# Tuning an antibody against a DUF7718 protein

The starting design is an antibody Fv that lies across a helix and a strand edge of its target, a DUF7718 domain-containing protein from Chloroflexota (possibly just one domain of it). All structures and binding outcomes here are computed predictions, not measurements.

Target: MKEQGQVLSIVVIQYEAFIEGKWRAIVRFDEAHGFFHRDVLSPSGEQKKIPQPAIDKNMALTDAITHIKQFWLTYRQNYEDRLHEK

Starting design: VH: QVQLVQSGAEVKETGESLNISCKVSGNILTFYHISWVRQMPGNGLEWMGRIFPVFSEKNYRPSFQGHVTISADKSTSTAYLQWRSLKASDTAMYYCARSPPFFIVVVNSNSGKDIWGQGTMVTVSS VL: EIVMTQSPLTLPVTPGAPASISCRSSQSLVGRDGNNYLDWYLQKPGQSPQLLIYLSSVRASGVPDRFSGSGSGTDFTLKISRVEAEDVGVYYCMQSLTLPDFGQGTRLEIK

Predicted structure:
Amino acid sequence: MKEQGQVLSIVVIQYEAFIEGKWRAIVRFDEAHGFFHRDVLSPSGEQKKIPQPAIDKNMALTDAITHIKQFWLTYRQNYEDRLHEK
Amino acid sequence: QVQLVQSGAEVKETGESLNISCKVSGNILTFYHISWVRQMPGNGLEWMGRIFPVFSEKNYRPSFQGHVTISADKSTSTAYLQWRSLKASDTAMYYCARSPPFFIVVVNSNSGKDIWGQGTMVTVSS
Amino acid sequence: EIVMTQSPLTLPVTPGAPASISCRSSQSLVGRDGNNYLDWYLQKPGQSPQLLIYLSSVRASGVPDRFSGSGSGTDFTLKISRVEAEDVGVYYCMQSLTLPDFGQGTRLEIK
């Protein structure tokens, strides 16, 4: 179903944090799976995919960076809470 | 592998203008901090300032504010350090460095680490 | 600006011996995330600086495990468990909590 004969450069923007001895992916923005989305990751490996409206790729990636700069601490705290809830 | 390639050595006179460049191979500059670091002969490293090209956001150490201009051209993946009027005290080695902006990783671009240019020697005779 | 003070400024070491470099900041380097924003760089003769340690204690990729970083708040230490000839150069600490500031450097020498 992917276009053949065309190399697509996919850029992924993700927020990572160093938590309990290793780097952990917390939030990821990409257009894998045919649409632009935000993945909220958990320590268990579960992901919540949230569609993101995008007019063009550069603006979508810029908006992703803006979102991370604004909310990174909240995302990190939520991730850490789940790491210890078991 | 991503590389930062700086323009060649410069020999200038006091009062001349200068623009030195730092090109990021692999065309990924937009989503990183690009910093400039000065090393005067026989001295340590001094952080001068940086640009975050996606927002054209610039930050300068106060002692360099107004003396130099940092800029970037996203279409050519090139950052610049510019002087309008060189001083003899501008004689130094100048490095550019690319680093992730605040916990953000651009995956699939050979990124996530500090990467330094080879340096540009600037000699300003009075 | 945060003043970064290193000691010693020159460190002669016998090959195979341990080495220790101190870095003190004029303000706490603890970020809102609880991490210490203190990095260590090595500049070998004639080369660009290279990152050794970040977040006070995390080794950069490809850095040998004989290098370790420790400390918190305002007091930080870089240790080399067994100094090798290739470790010669100038070591800099740098705070990355705000706009960066380098320490004045520690020149490691083989005696």

HC and LC mark the antibody's heavy and light chains, each numbered sequentially; residues without a chain label belong to the target.

HC CDR-H3 pairs backbone to backbone with the strand at V12, Q14 and E16. HC F31 and HC F55 rest on the helix around I65, and HC E57 forms a salt bridge with K69. The LC covers F18, W23, L73 and R76.

Each mutant is compared with the parent sequence, the best design so far, and only gains are carried forward.

## HC F52->L

HC F52, in CDR-H2, lies against I65. Can leucine stand in for the ring?

Predicted binding is about the same. The leucine makes no steady target contact, so the ring's packing probably contributes little.

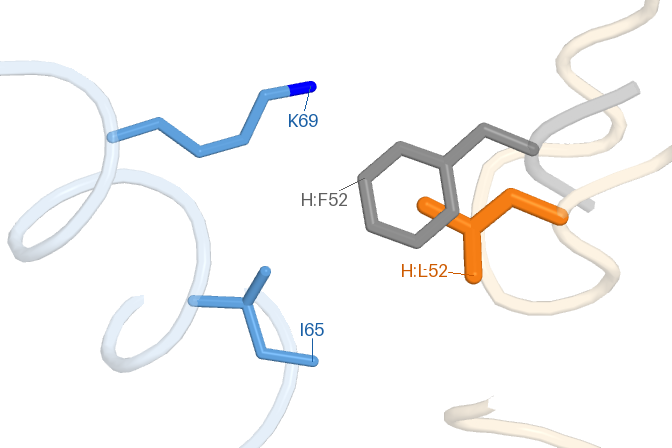
HC F52->L near I65 and K69, with the old side chain gray, the new one orange and target residues blue. Only one of the repeated predictions is pictured each time, with dashes for its possible hydrogen bonds; the text counts only contacts that most of the models share.

## HC F31->Y

HC F31, in CDR-H1, covers L61 and I65. What does adding a hydroxyl do?

The prediction hardly moves. Tyrosine keeps both partners, suggesting that the shared ring does the work, while HC F102 trades W72 for K69.

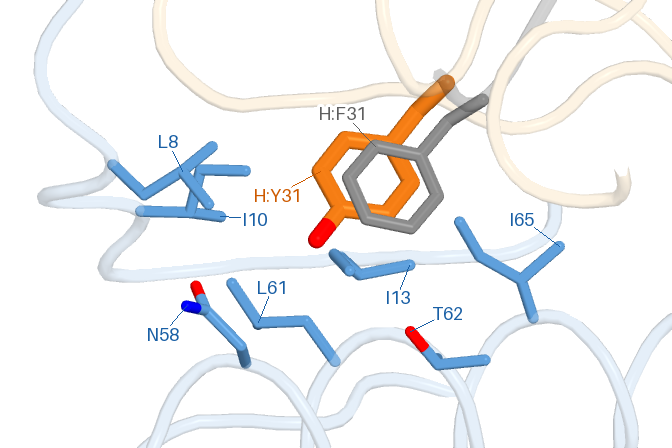
HC F31->Y with I13, L61, T62 and I65.

## HC F31->I and HC F102->V

HC F31 sits on L61 and I65, and HC F102, in CDR-H3, on W72. How do smaller, branched side chains compare?

Predicted binding is weaker, and the mutant has no reliable placement. Reduced hydrophobic coverage is a plausible cause, though either mutation could be responsible.

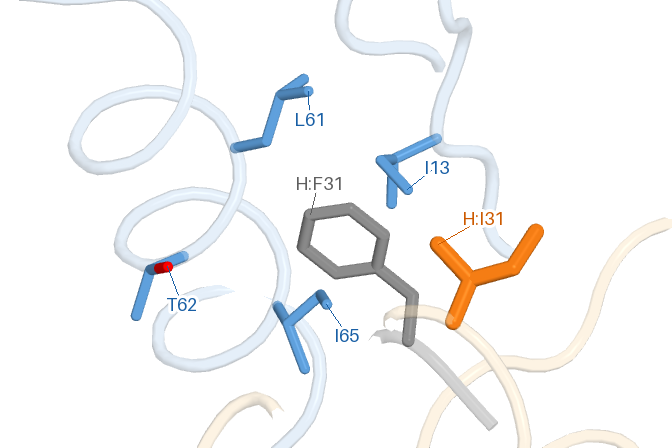
HC F31->I, laid onto the parent's pose, with I13, L61, T62 and I65.

## HC F102->W

Would a larger ring change how HC F102 fares against W72?

There is no clear predicted gain or loss. Tryptophan still meets W72, and the pose shifts, bringing HC F31 to I13 and HC V54 to I65. Either ring seems acceptable.

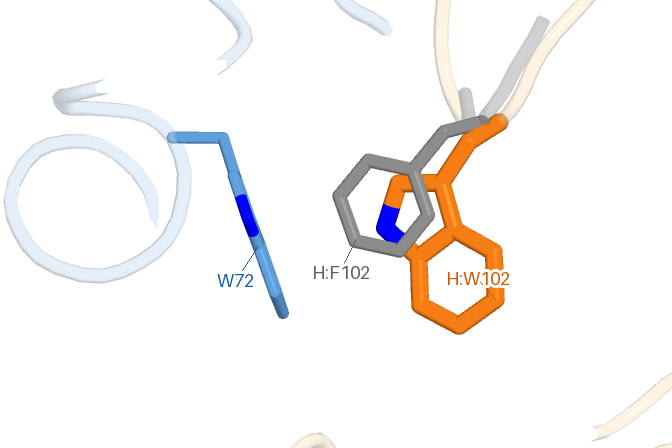
HC F102->W beside W72.

## HC F103->P and HC V105->I

In CDR-H3, HC F103 touches Y15 and HC V105 touches E16, while their backbones hydrogen-bond to E16 and Q14, respectively. What happens when both change?

Predicted binding is stronger, and this mutant becomes the parent sequence. Proline nestles against Y15 and W72, while isoleucine only grazes I13 and Q14. Both positions give up their backbone bonds. Proline, which has no amide hydrogen, may reshape the loop, but this mutant cannot separate the two effects.

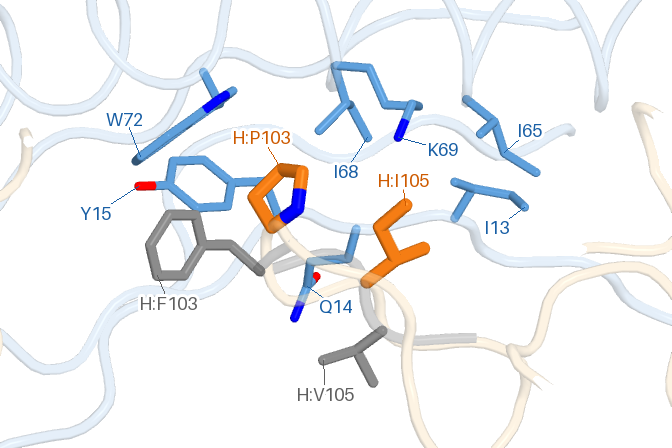
HC F103->P and HC V105->I with I13, Q14, Y15, I68 and W72.

## HC V54->I

HC V54, in CDR-H2, contacts T62. Does one more carbon matter?

It brings a predicted gain and is kept. Isoleucine reaches I65, plausibly a better hydrophobic partner. New contacts with the target's N-terminus may also help: HC T30 and HC F31 meet M1, and HC S77 hydrogen-bonds to E3.

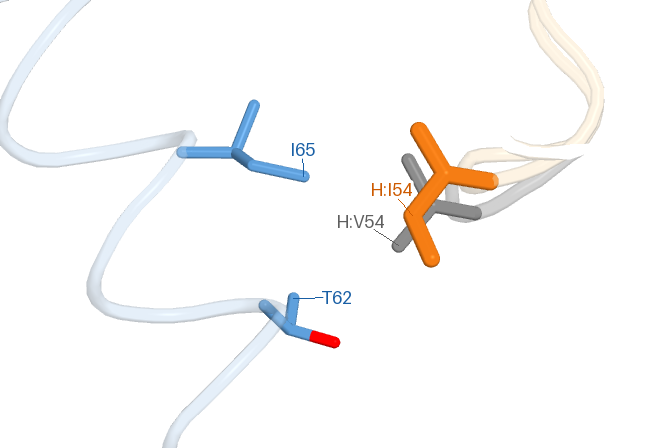
HC V54->I with T62 and I65.

## HC P103->L

HC P103 now sits among Y15, I68, K69 and W72. How does leucine suit this hollow?

The predicted loss is large, and no dependable pose emerges. Leucine is hydrophobic too, so proline's compact shape or backbone restraint is probably what counts.

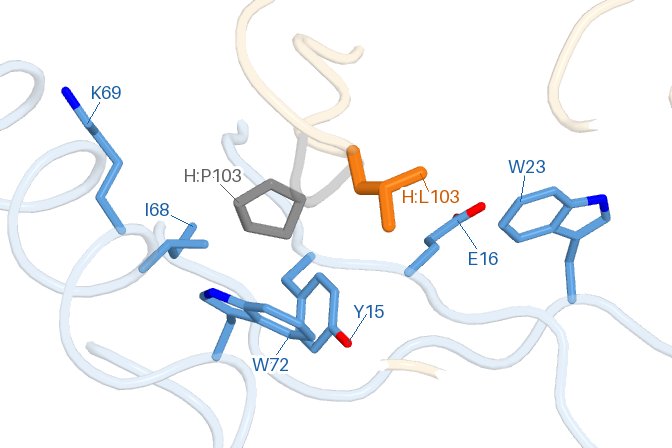
HC P103->L with Y15, I68, K69 and W72.

## HC I105->V

In the parent sequence, HC I105 leans on I65 and I68. What comes of restoring valine?

Predicted binding weakens. Valine returns to the strand, bonding to Q14's backbone and touching E16, and HC P103 loses I68. Isoleucine thus contributes in its own right, likely by favoring a loop arrangement that packs against the helix.

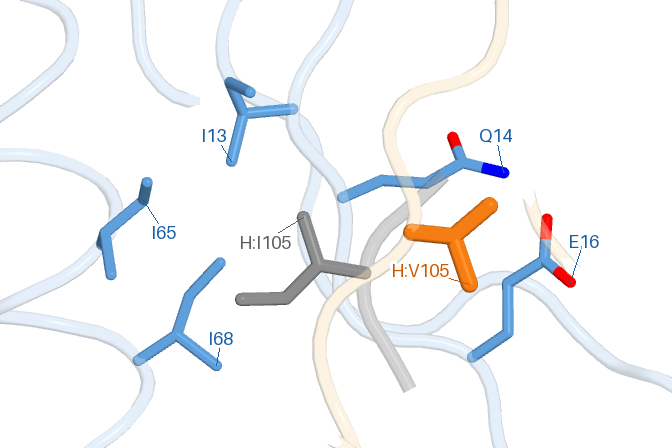
HC I105->V with Q14, E16, I65 and I68.

## HC F52->Y

HC F52 still rests on I65. What difference does a hydroxyl make here?

The mutant is predicted to bind more strongly and takes over as the parent sequence. Tyrosine merely brushes I65 and K69, so the contacts do not explain the gain.

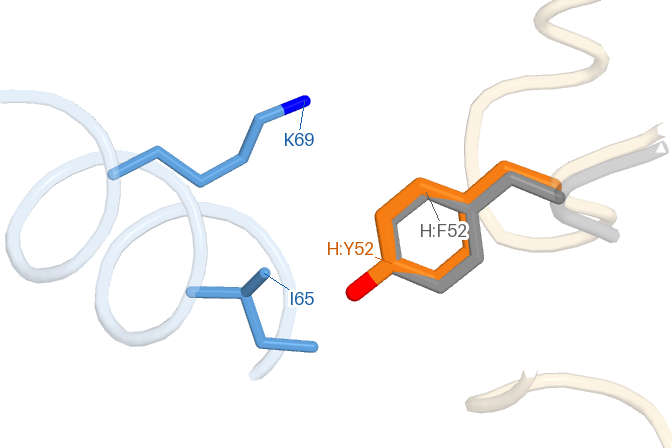
HC F52->Y near I65 and K69.

## HC I104->L

HC I104, in CDR-H3, now bonds to E16's backbone and lies against E16 and W23. Does the position of its branch matter?

Predicted binding is essentially unchanged. Leucine preserves these contacts, probably because it is similar in size and the hydrogen bond needs only the backbone.

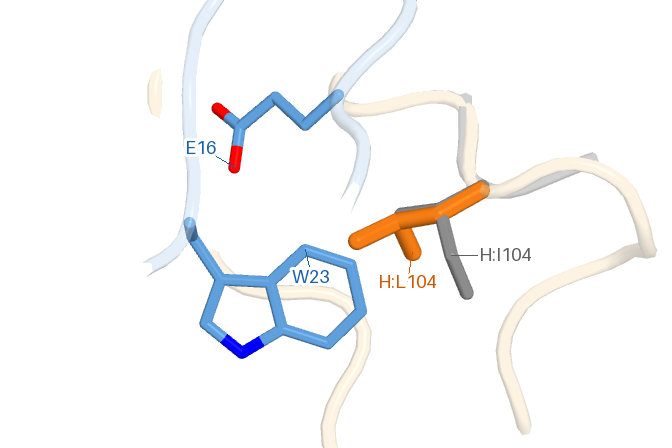
HC I104->L with E16 and W23.

## HC F55->D

HC F55, in CDR-H2, covers T62 and I65, close to K69. How does a negative charge fare there?

Predicted binding is far weaker. Aspartate forms a salt bridge with K69, but this apparently cannot replace the ring's packing. CDR-H1 also loses contacts with E3, although HC Y52 gains I65 and HC N27 gains M1.

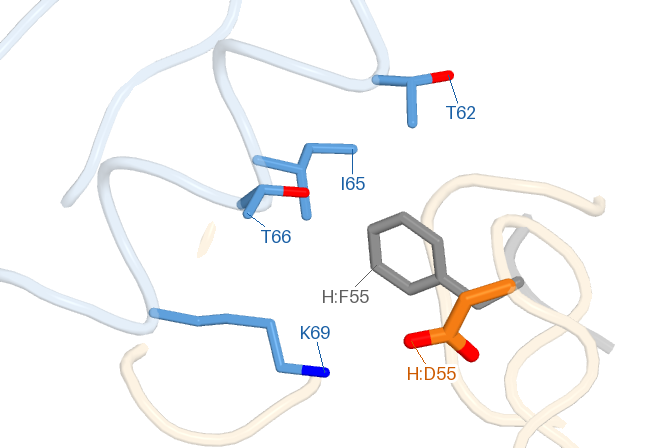
HC F55->D with T62, I65, T66 and K69.

## HC I28->N

HC I28, in CDR-H1, touches E3 and L8 near the target's N-terminus. What follows if it turns polar?

The result is a predicted gain, giving a new parent sequence. Asparagine only skims Q4, G5 and Q6, and hydrogen bonds from HC L29, HC T30 and HC S77 to E3 disappear. The contacts offer no clear explanation, but gripping E3 seems dispensable.

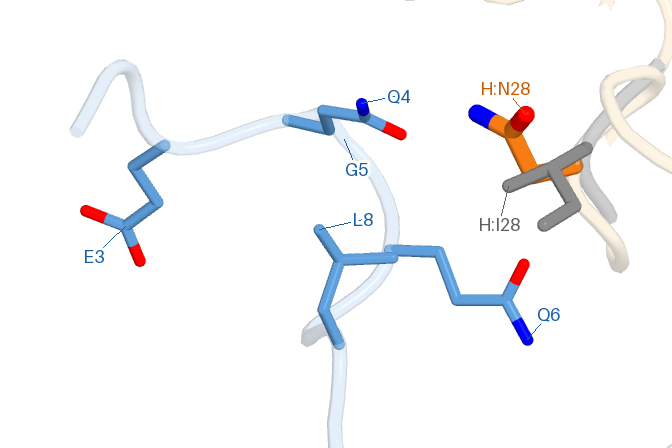
HC I28->N with E3, Q4, G5, Q6 and L8.

## HC F55->H

Can histidine's ring take the place of HC F55 on T62 and I65?

Predicted binding drops sharply, and the mutant's placement is uncertain. Like aspartate, histidine is smaller and more polar than phenylalanine, suggesting that this spot needs a broad hydrophobic face.

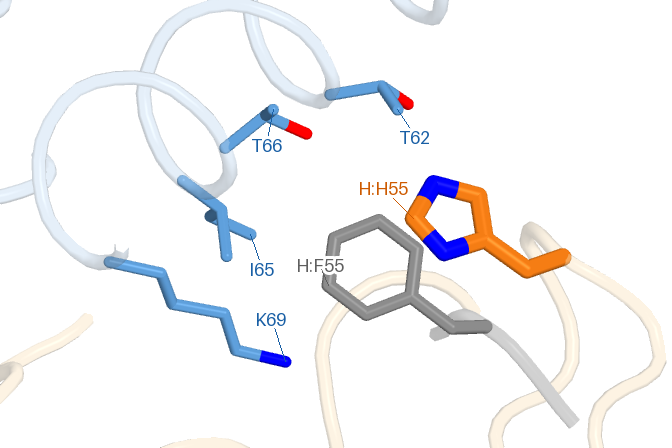
HC F55->H with T62, I65, T66 and K69.

## HC F31->T and HC F102->W

HC F31 remains on L61 and I65, and HC F102 on W72. What if the first shrinks while the second grows?

A large predicted loss follows, with no trustworthy pose. HC F102->W alone was neutral in an earlier parent sequence, so suspicion falls on the small, polar threonine, though it is never tested alone.

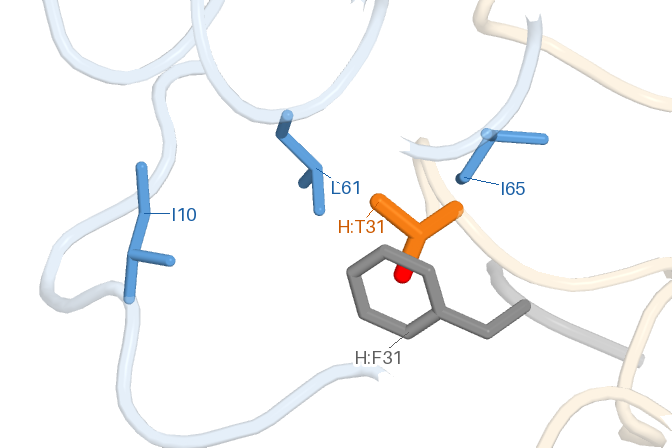
HC F31->T with I10, L61 and I65.

## HC N108->G and LC D33->S

HC N108, in CDR-H3, hydrogen-bonds to V12's backbone through both main chain and side chain. LC D33, in CDR-L1, touches W72 and R76, with a backbone hydrogen bond to the latter. What does trimming both do?

Predicted binding is much weaker, and the antibody finds no convincing position. Glycine removes a bonding side chain and may loosen the loop, while serine removes a negative charge beside R76. Either could account for the loss.

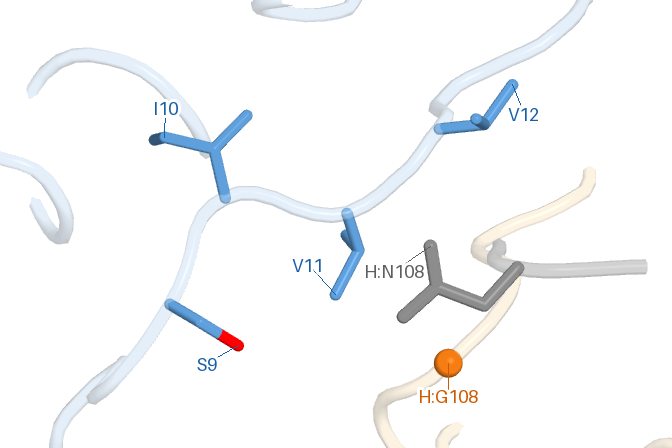
HC N108->G with S9, I10, V11 and V12.

## The resulting design

The best design carries HC I28->N, HC F52->Y, HC V54->I, HC F103->P and HC V105->I. Its predicted binding is far stronger than the starting design's, with moderate confidence in the modelled interface.

Final design: VH: QVQLVQSGAEVKETGESLNISCKVSGNNLTFYHISWVRQMPGNGLEWMGRIYPIFSEKNYRPSFQGHVTISADKSTSTAYLQWRSLKASDTAMYYCARSPPFPIIVVNSNSGKDIWGQGTMVTVSS VL: EIVMTQSPLTLPVTPGAPASISCRSSQSLVGRDGNNYLDWYLQKPGQSPQLLIYLSSVRASGVPDRFSGSGSGTDFTLKISRVEAEDVGVYYCMQSLTLPDFGQGTRLEIK

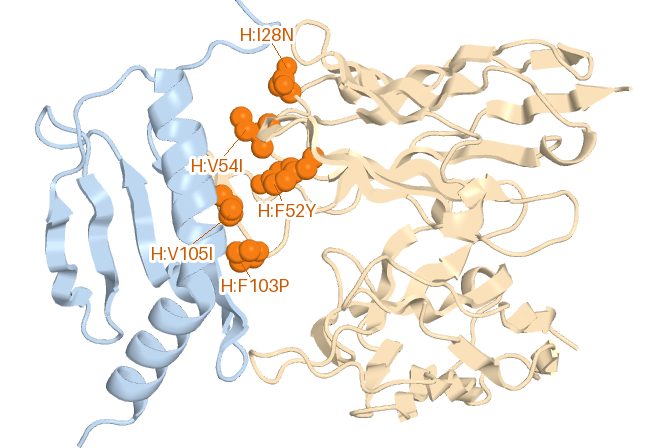
The final complex, with the target pale blue, the binder pale orange and side chains that differ from the start as orange spheres.

## What this target wants

The predictions favor hydrophobic coverage of the helix from L61 to W72. That means phenylalanine at HC 55, isoleucine at HC 54 and HC 105, proline at HC 103 beside Y15, and probably aromatic rings at HC 31 and HC 102. Tyrosine at HC 52 and asparagine at HC 28 are favored for reasons that remain unclear.

Along the strand, the best model pairs the backbones of HC I104, HC V106 and HC N108 with E16, Q14 and V12, a shifted register compared with the start. Leucine serves about as well at HC 104. The HC E57 salt bridge to K69 and the packing of LC Y54, LC L55 and LC V58 over F18 and W23 are present in both the starting and final models, but are untested.

The predictions argue against small polar or charged residues at HC 55, even with a salt bridge on offer, and against leucine at HC 103 or valine at HC 105. They also disfavor removing the ring at HC 31 while changing HC 102, and trimming HC N108 and LC D33 together.